User: The target is a bacterial SCP2 domain-containing protein.

Target sequence: MTALPPATTSAKEFLENWLPKAIAAAGLPENAKTVEVKLGIRLEGDGGGDWIFHLREGAVTVNPGPTEEAAFTLIQSVVDWRGALWEGRGGAFGKQASGLFRPNSPEQQTGPAGRPMDPAALGRLQALRGMIRMVVAGGSTGDWKVNFKLGPGPIPAEPSTTVTISAEDASAMERGELDPMQAFMAGRIQIAGDMALMMQMQAATM

Starting minibinder: GPEARKELLQYARERIRAVPLAKNPAKSARFGIAYLEELFREFPDWDEEDRELRREDIEFLREVIRRNQ

A model of the two together, with the target as the first chain:
Amino acid sequence: MTALPPATTSAKEFLENWLPKAIAAAGLPENAKTVEVKLGIRLEGDGGGDWIFHLREGAVTVNPGPTEEAAFTLIQSVVDWRGALWEGRGGAFGKQASGLFRPNSPEQQTGPAGRPMDPAALGRLQALRGMIRMVVAGGSTGDWKVNFKLGPGPIPAEPSTTVTISAEDASAMERGELDPMQAFMAGRIQIAGDMALMMQMQAATM
Amino acid sequence: GPEARKELLQYARERIRAVPLAKNPAKSARFGIAYLEELFREFPDWDEEDRELRREDIEFLREVIRRNQ
Repeated sequence: MTALPPATTSAKEFLENWLPKAIAAAGLPENAKTVEVKLGIRLEGDGGGDWIFHLREGAVTVNPGPTEEAAFTLIQSVVDWRGALWEGRGGAFGKQASGLFRPNSPEQQTGPAGRPMDPAALGRLQALRGMIRMVVAGGSTGDWKVNFKLGPGPIPAEPSTTVTISAEDASAMERGELDPMQAFMAGRIQIAGDMALMMQMQAATM
Repeated sequence: GPEARKELLQYARERIRAVPLAKNPAKSARFGIAYLEELFREFPDWDEEDRELRREDIEFLREVIRRNQ
């Protein structure tokens, strides 16, 4: 059983030691064994840092280092990263964003777009550029945020697109009680900035 | 690919049918129109059938706005 380590585990110990070993023990899906990709992880604040998650030939290593070479980078505060992993924060957004860090979870098996890992879809995603910020607003412990940067290079100062949903609605989506498109058309998901990037991501993963 | 765009259009169309039942139908209709306009702007190569579906849905949503001013 792949249980998370205690919440007191440092991000360094979690990412560099626990996570690669837990992934190796759980095994990767067959289609992930032919994929090579570098994913950047920047955790901001006390106990944070920069790491490269490198998937190659069915094995994962995570090492400290600059994120600029990564095809995709996750940027998040340490507090919000821990909140999604150990405190259930972020609802549907938190569950998807934390899937990388939960070996053998449904979210890890479905990849970043919530669909089975597909090398062709990954290739189409790697052609996209920009940064999307997802915000879950108004939770009991404050707002929860994550950024996803597409493509290599420096992390932009501002996102291309910000997607905001209430904590209540994010929880309803997590339970399957609120469809994302219906939420958007009801005005329950606010999108600021580049809507075209959102649509490009949708098309790339279908 | 062209199939992915058609799936997005179909997905949106299914939700558009529920717009009149939303808490604020006029607001929801405006978001639906915005989605359709951006989808067709981002992916400009649609066949005539899909362009006709877009026209039909936008007219439907405009009527929802008129009825719920």

Expert: Every structure and binding outcome here is a computational prediction, not a measurement.

User: The first trial is E42V. In the binder's second helix, E42 touches target A196 and hydrogen-bonds to Q200. Is the variant a stronger or weaker candidate?

Expert: Much stronger, the predictions suggest. Valine keeps the A196 contact and gives up the hydrogen bond, while binder R15 settles closer against target D179. A compact nonpolar group probably suits the surface by A196 better than a charge. This variant becomes the template, the best design so far.

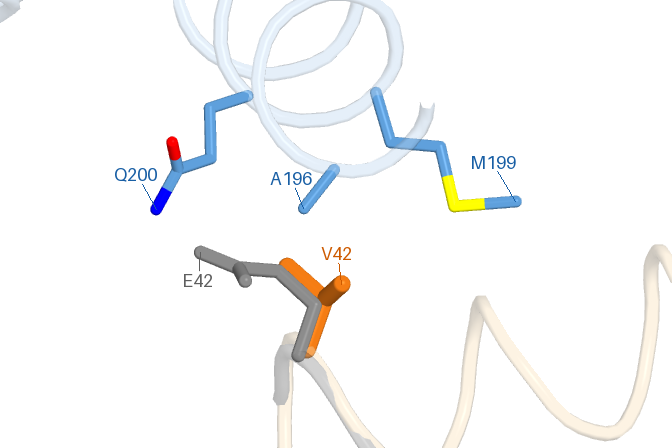
E42V beside target A196, M199 and Q200, with the old side chain gray, the new one orange and target residues blue. Dashes in these pictures mark polar contacts in a single prediction; only those that persist from model to model count as bonds in the text.

User: Say whether Y35F raises binding. Binder Y35, in the second helix, lies against target M181, F184, M195 and M199.

Expert: It doesn't; predicted binding falls, so the template stays. Phenylalanine keeps the other contacts but loses M195, suggesting that tyrosine's hydroxyl helps fill this site.

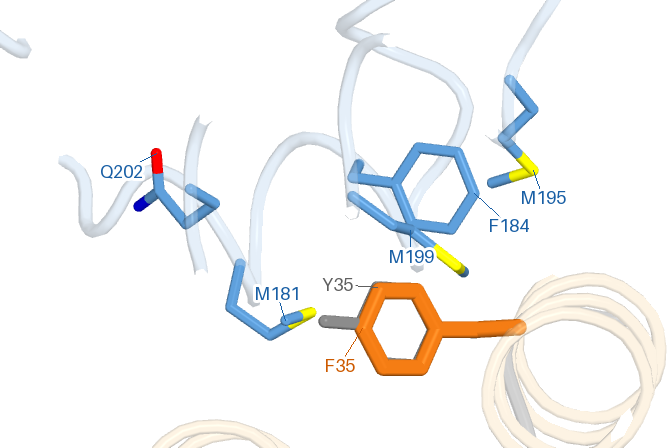
Y35F among target M181, F184, M195 and M199.

User: I'm considering L39W, a helical turn along, where the leucine touches target M199. Does it bind better or worse than the template?

Expert: Far worse, as modelled. The binder finds no reliable placement, perhaps because tryptophan is too bulky for this space.

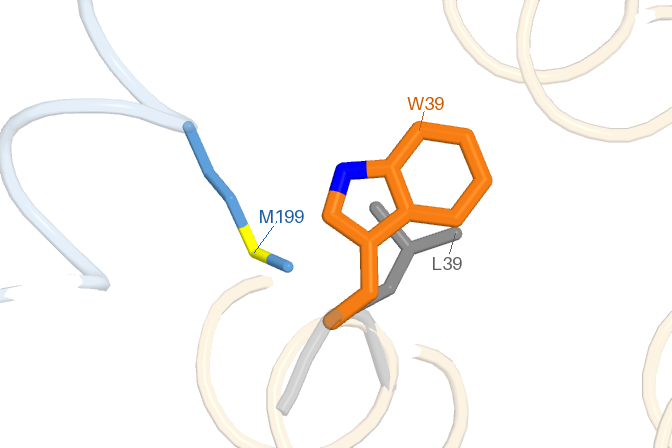
L39W near target M199, with the variant laid onto the template's pose.

User: Hypothetically, would E7L+K27A+F43Y make binding worse or better? Binder E7 touches target M206, K27 grazes M185 and A186, and loop residue F43 meets M199, Q200 and A203.

Expert: Much worse, by prediction. The binding arrangement becomes uncertain, and no single swap can be blamed.

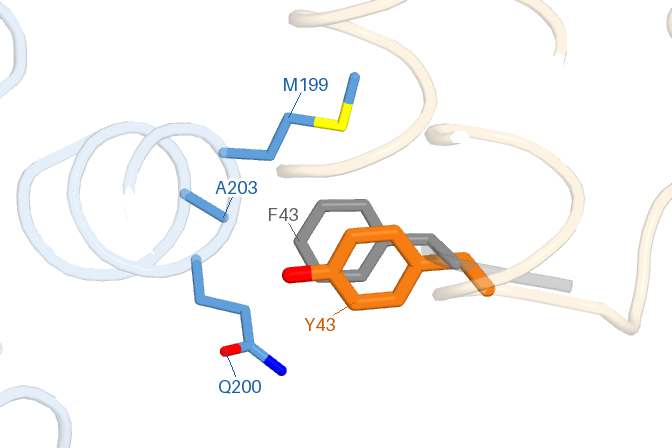
F43Y beside target M199, Q200 and A203.

User: Can I order L8F without losing binding? In the binder's first helix, L8 rests against target Q202, A203 and M206.

Expert: No, binding is expected to drop sharply. No convincing complex emerges; a rigid ring may crowd a space that leucine fits.

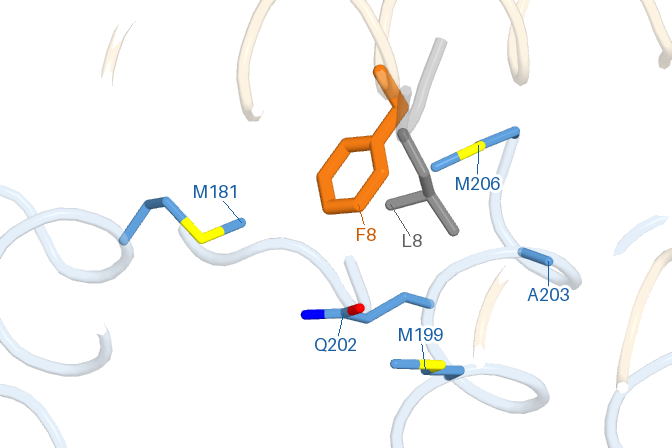
L8F with target M181, M199, Q202, A203 and M206.

User: Binder Y11, also in the first helix, touches target D179 and M181, hydrogen-bonding to D179 and the M181 backbone. Would Y11F be stronger or weaker?

Expert: Weaker, the model suggests. Phenylalanine touches M206 instead, and both hydrogen bonds disappear. The hydroxyl probably anchors the ring by D179 and M181.

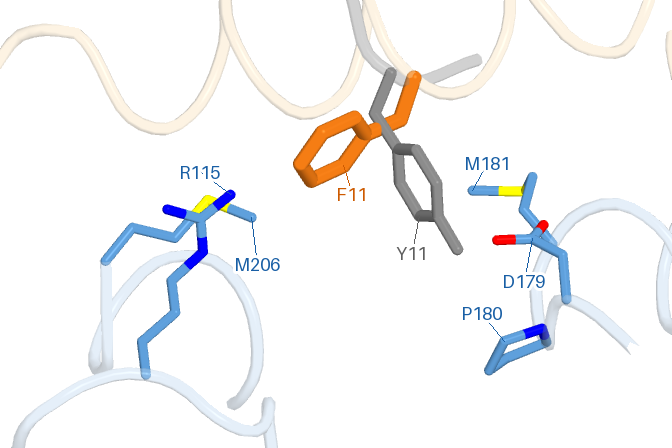
Y11F near target D179, P180, M181 and M206.

User: Say whether Y35E raises binding, replacing the ring that meets target F184 and the surrounding methionines.

Expert: It doesn't; predicted binding falls steeply, with no dependable pose. Burying a negative charge among nonpolar side chains is likely costly.

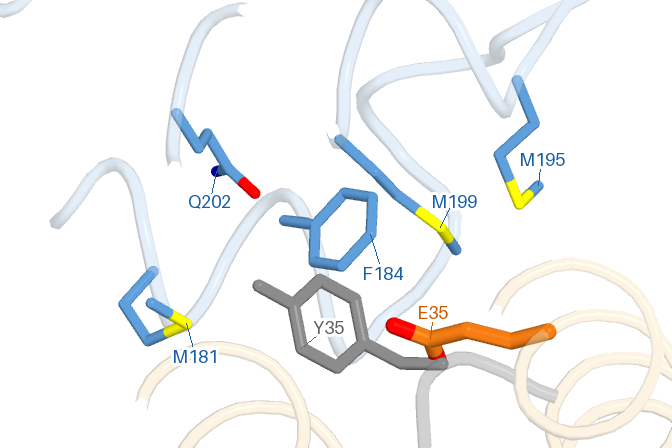
Y35E among target M181, F184, M195 and M199.

User: What about ordering A4L+A18K+Y35L? Binder A4 touches target A203, A18 brushes Q182, and Y35 covers the patch around F184. Better or worse than the template?

Expert: Much worse in the prediction, which cannot place the binder with confidence. Losing Y35 is a plausible cause, given the earlier swaps there, but this trial doesn't isolate it.

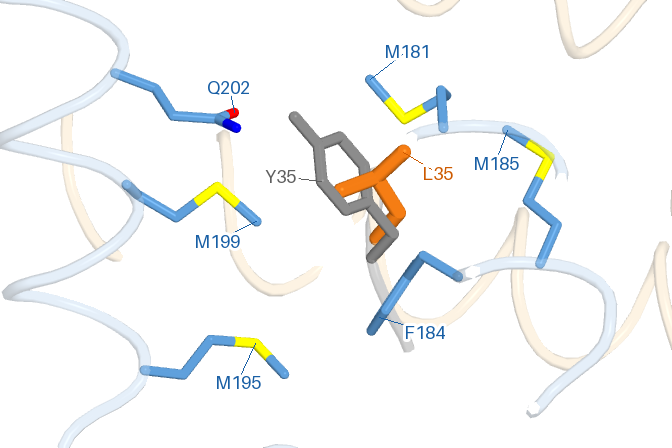
Y35L among target M181, F184, M195 and M199.

User: Binder F31, in the second helix, lies on target F184, M185 and G187. Would F31D make binding worse or better?

Expert: Far worse, computationally. Aspartate makes no lasting target contact, the binder shifts, and its Y11 loses both hydrogen bonds. The short acid probably cannot cover this surface, and nearby backbone carbonyls may repel it.

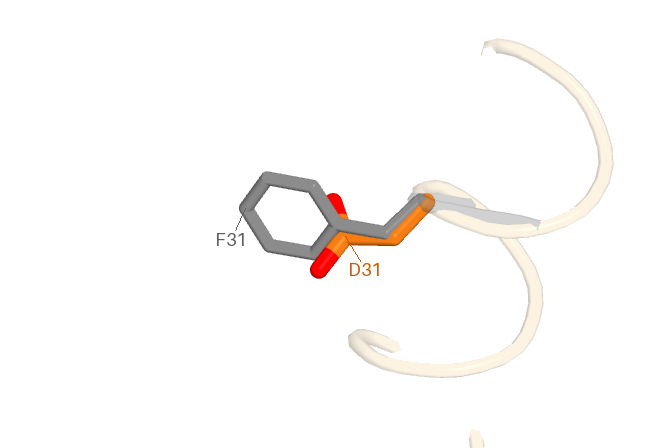
F31D, with the template laid onto the variant's pose and no target residue near enough to draw.

User: Can I safely order Y35I? It puts another hydrophobic side chain where tyrosine meets target M181, F184, M195 and M199.

Expert: No, a large loss is predicted, and the pose is unresolved. Hydrophobicity alone seems insufficient: isoleucine lacks tyrosine's reach and flat face, and its branching is less favorable in a helix.

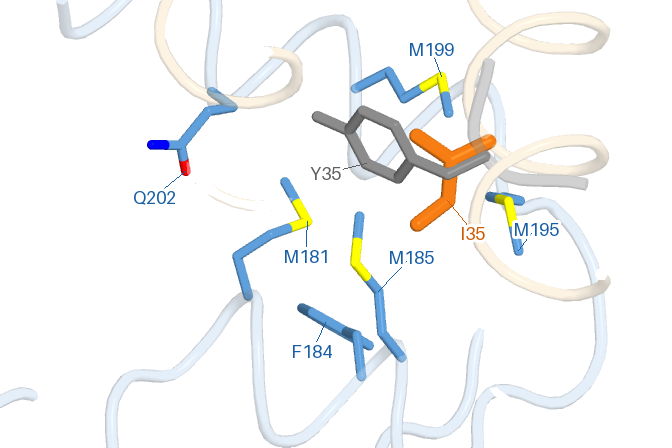
Y35I among target M181, F184, M195 and M199.

User: Is Y11K+A12G+R15H stronger or weaker? Binder Y11 hydrogen-bonds to target D179 and M181, and A12 skims M181 and M185. R15 forms a salt bridge with D179 and touches M181 and Q182.

Expert: Much weaker, it seems, with no trustworthy complex predicted. Both partners of D179 change and glycine may loosen the helix, but these effects can't be separated.

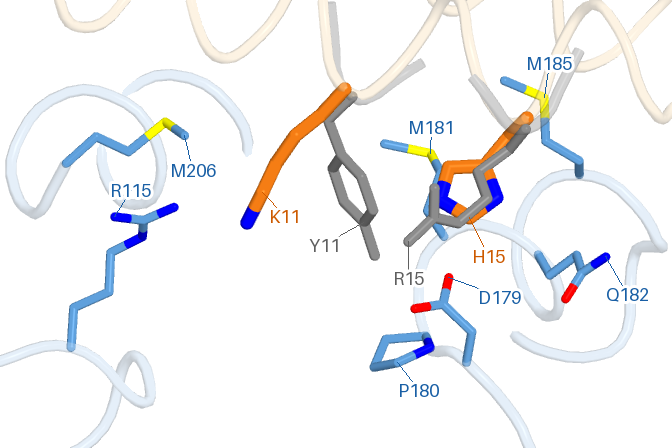
Y11K and R15H near target D179, M181, Q182 and M185.

User: Say whether Y11I alone raises binding, replacing the tyrosine that bonds to target D179 and M181.

Expert: It doesn't; modelled binding is lower. Isoleucine still touches M181 but cannot form those hydrogen bonds, which likely explains the loss.

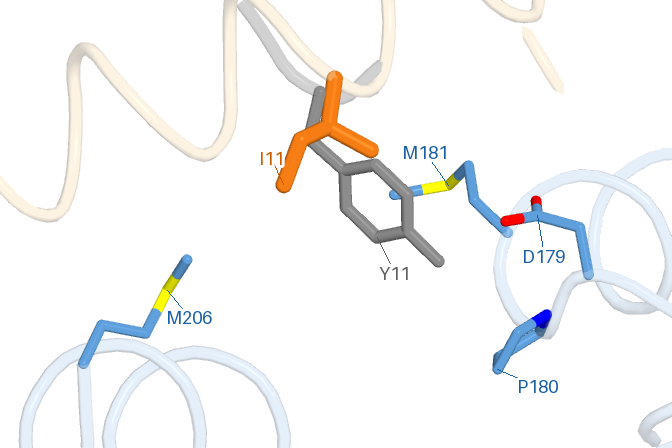
Y11I near target D179, P180, M181 and M206.

User: I could order Y11E, putting a polar group at that same contact with target D179 and M181. Better or worse?

Expert: Worse; predicted binding drops. Glutamate touches only M181, and a new hydrogen bond from binder E38 to the backbone of target A196 doesn't compensate. Like phenylalanine and isoleucine, it lacks tyrosine's hydrogen-bond donor, and it may also repel D179.

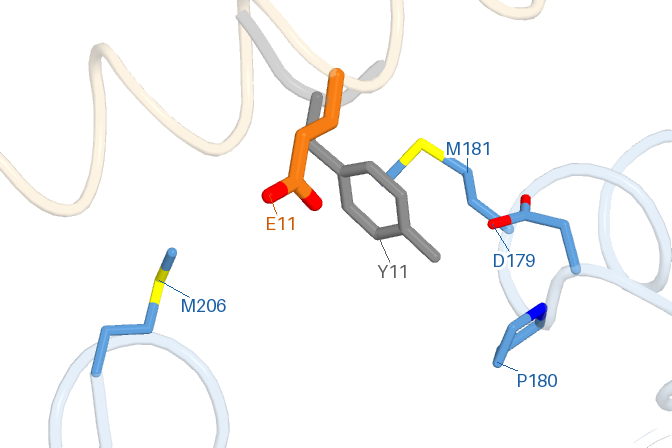
Y11E near target D179, P180, M181 and M206.

User: Hypothetically, would F31R be worse or better than the phenylalanine lying on target F184, M185 and G187?

Expert: Far better, by prediction, and it becomes the template. Arginine keeps those contacts and hydrogen-bonds to the backbones of target F184 and I189. Binder K27 also gains a hydrogen bond to the backbone of target A186. Unlike aspartate, arginine can apparently cover the surface with its long chain while its tip donates to carbonyls.

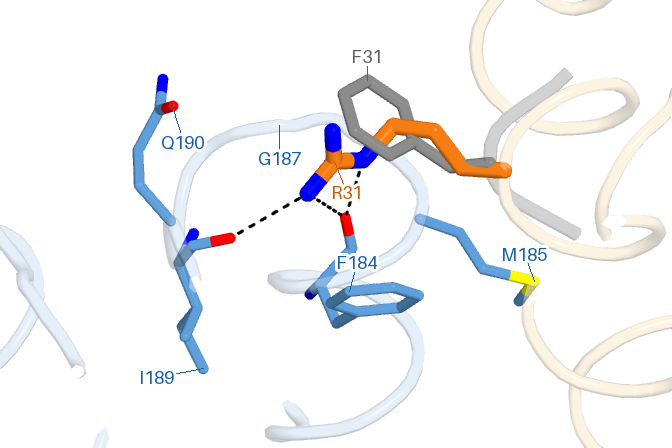
F31R beside target F184, M185, G187 and I189.

User: Can I order A4G+R15A+A22M without losing binding? Binder A4 touches target A203, and R15 pairs with D179 while touching M181 and Q182. Loop residue A22 has no steady target contact.

Expert: Yes, binding is predicted to improve, and these swaps are kept. Binder M22 reaches target Q182, M185 and A186, while A15 gives up the salt bridge and sits against M181, Q182 and M185. Binder G4 only grazes target A203 and M206, and G1 gains a backbone hydrogen bond with M206, though K27 loses its bond to A186. Broader packing around M185 may outweigh the losses, but no swap can be credited alone.

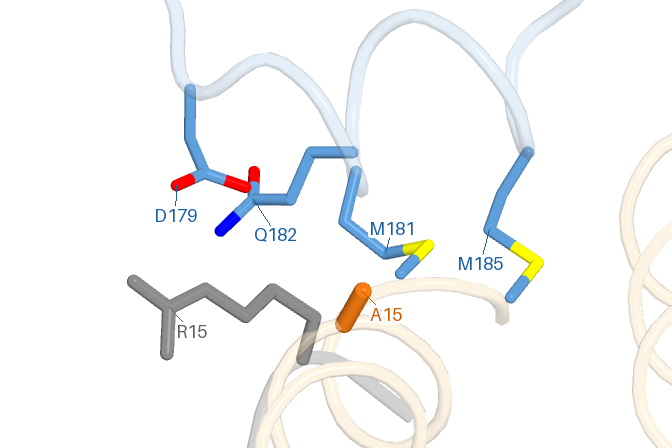
R15A beside target D179, M181, Q182 and M185.

User: Which design is best overall?

Expert: The one carrying A4G+R15A+A22M+F31R+E42V. It is predicted to bind far better than the start, with a confidently modelled interface.

Final sequence: GPEGRKELLQYAREAIRAVPLMKNPAKSARRGIAYLEELFRVFPDWDEEDRELRREDIEFLREVIRRNQ

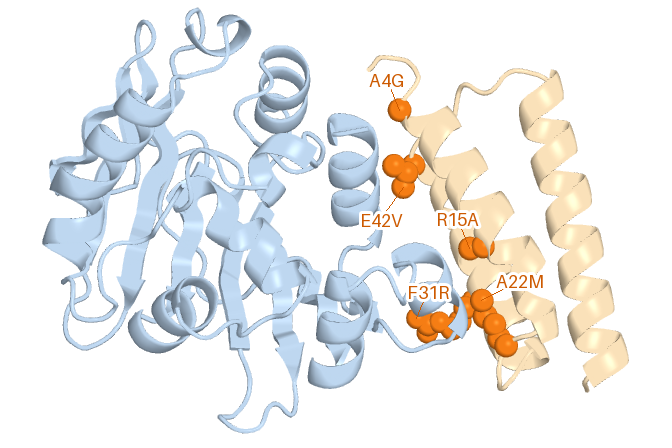
The final complex, with the target pale blue, the binder pale orange and side chains that differ from the start as orange spheres.

User: What does this target want from a binder?

Expert: The predictions favor close nonpolar packing over its methionine-rich helices, secured by well-placed hydrogen bonds. They favor tyrosine at binder position 35, against target M181, F184, M195 and M199, and at 11, bonding to D179 and the M181 backbone. Even phenylalanine falls short at both.

Binder position 31 does best with arginine, which reaches the backbones of target F184 and I189, and 42 prefers valine to glutamate beside target A196. Binder L8 and L39 suit the surface around target M206 and M199, respectively. Alanine at 15 and methionine at 22 fit around target M185, though their support comes only from a combined trial. That trial also suggests the salt bridge to target D179 is dispensable.

The predictions argue against acids at binder positions 11, 31 and 35, aliphatic replacements for either tyrosine, and bulky rings at 8 or 39.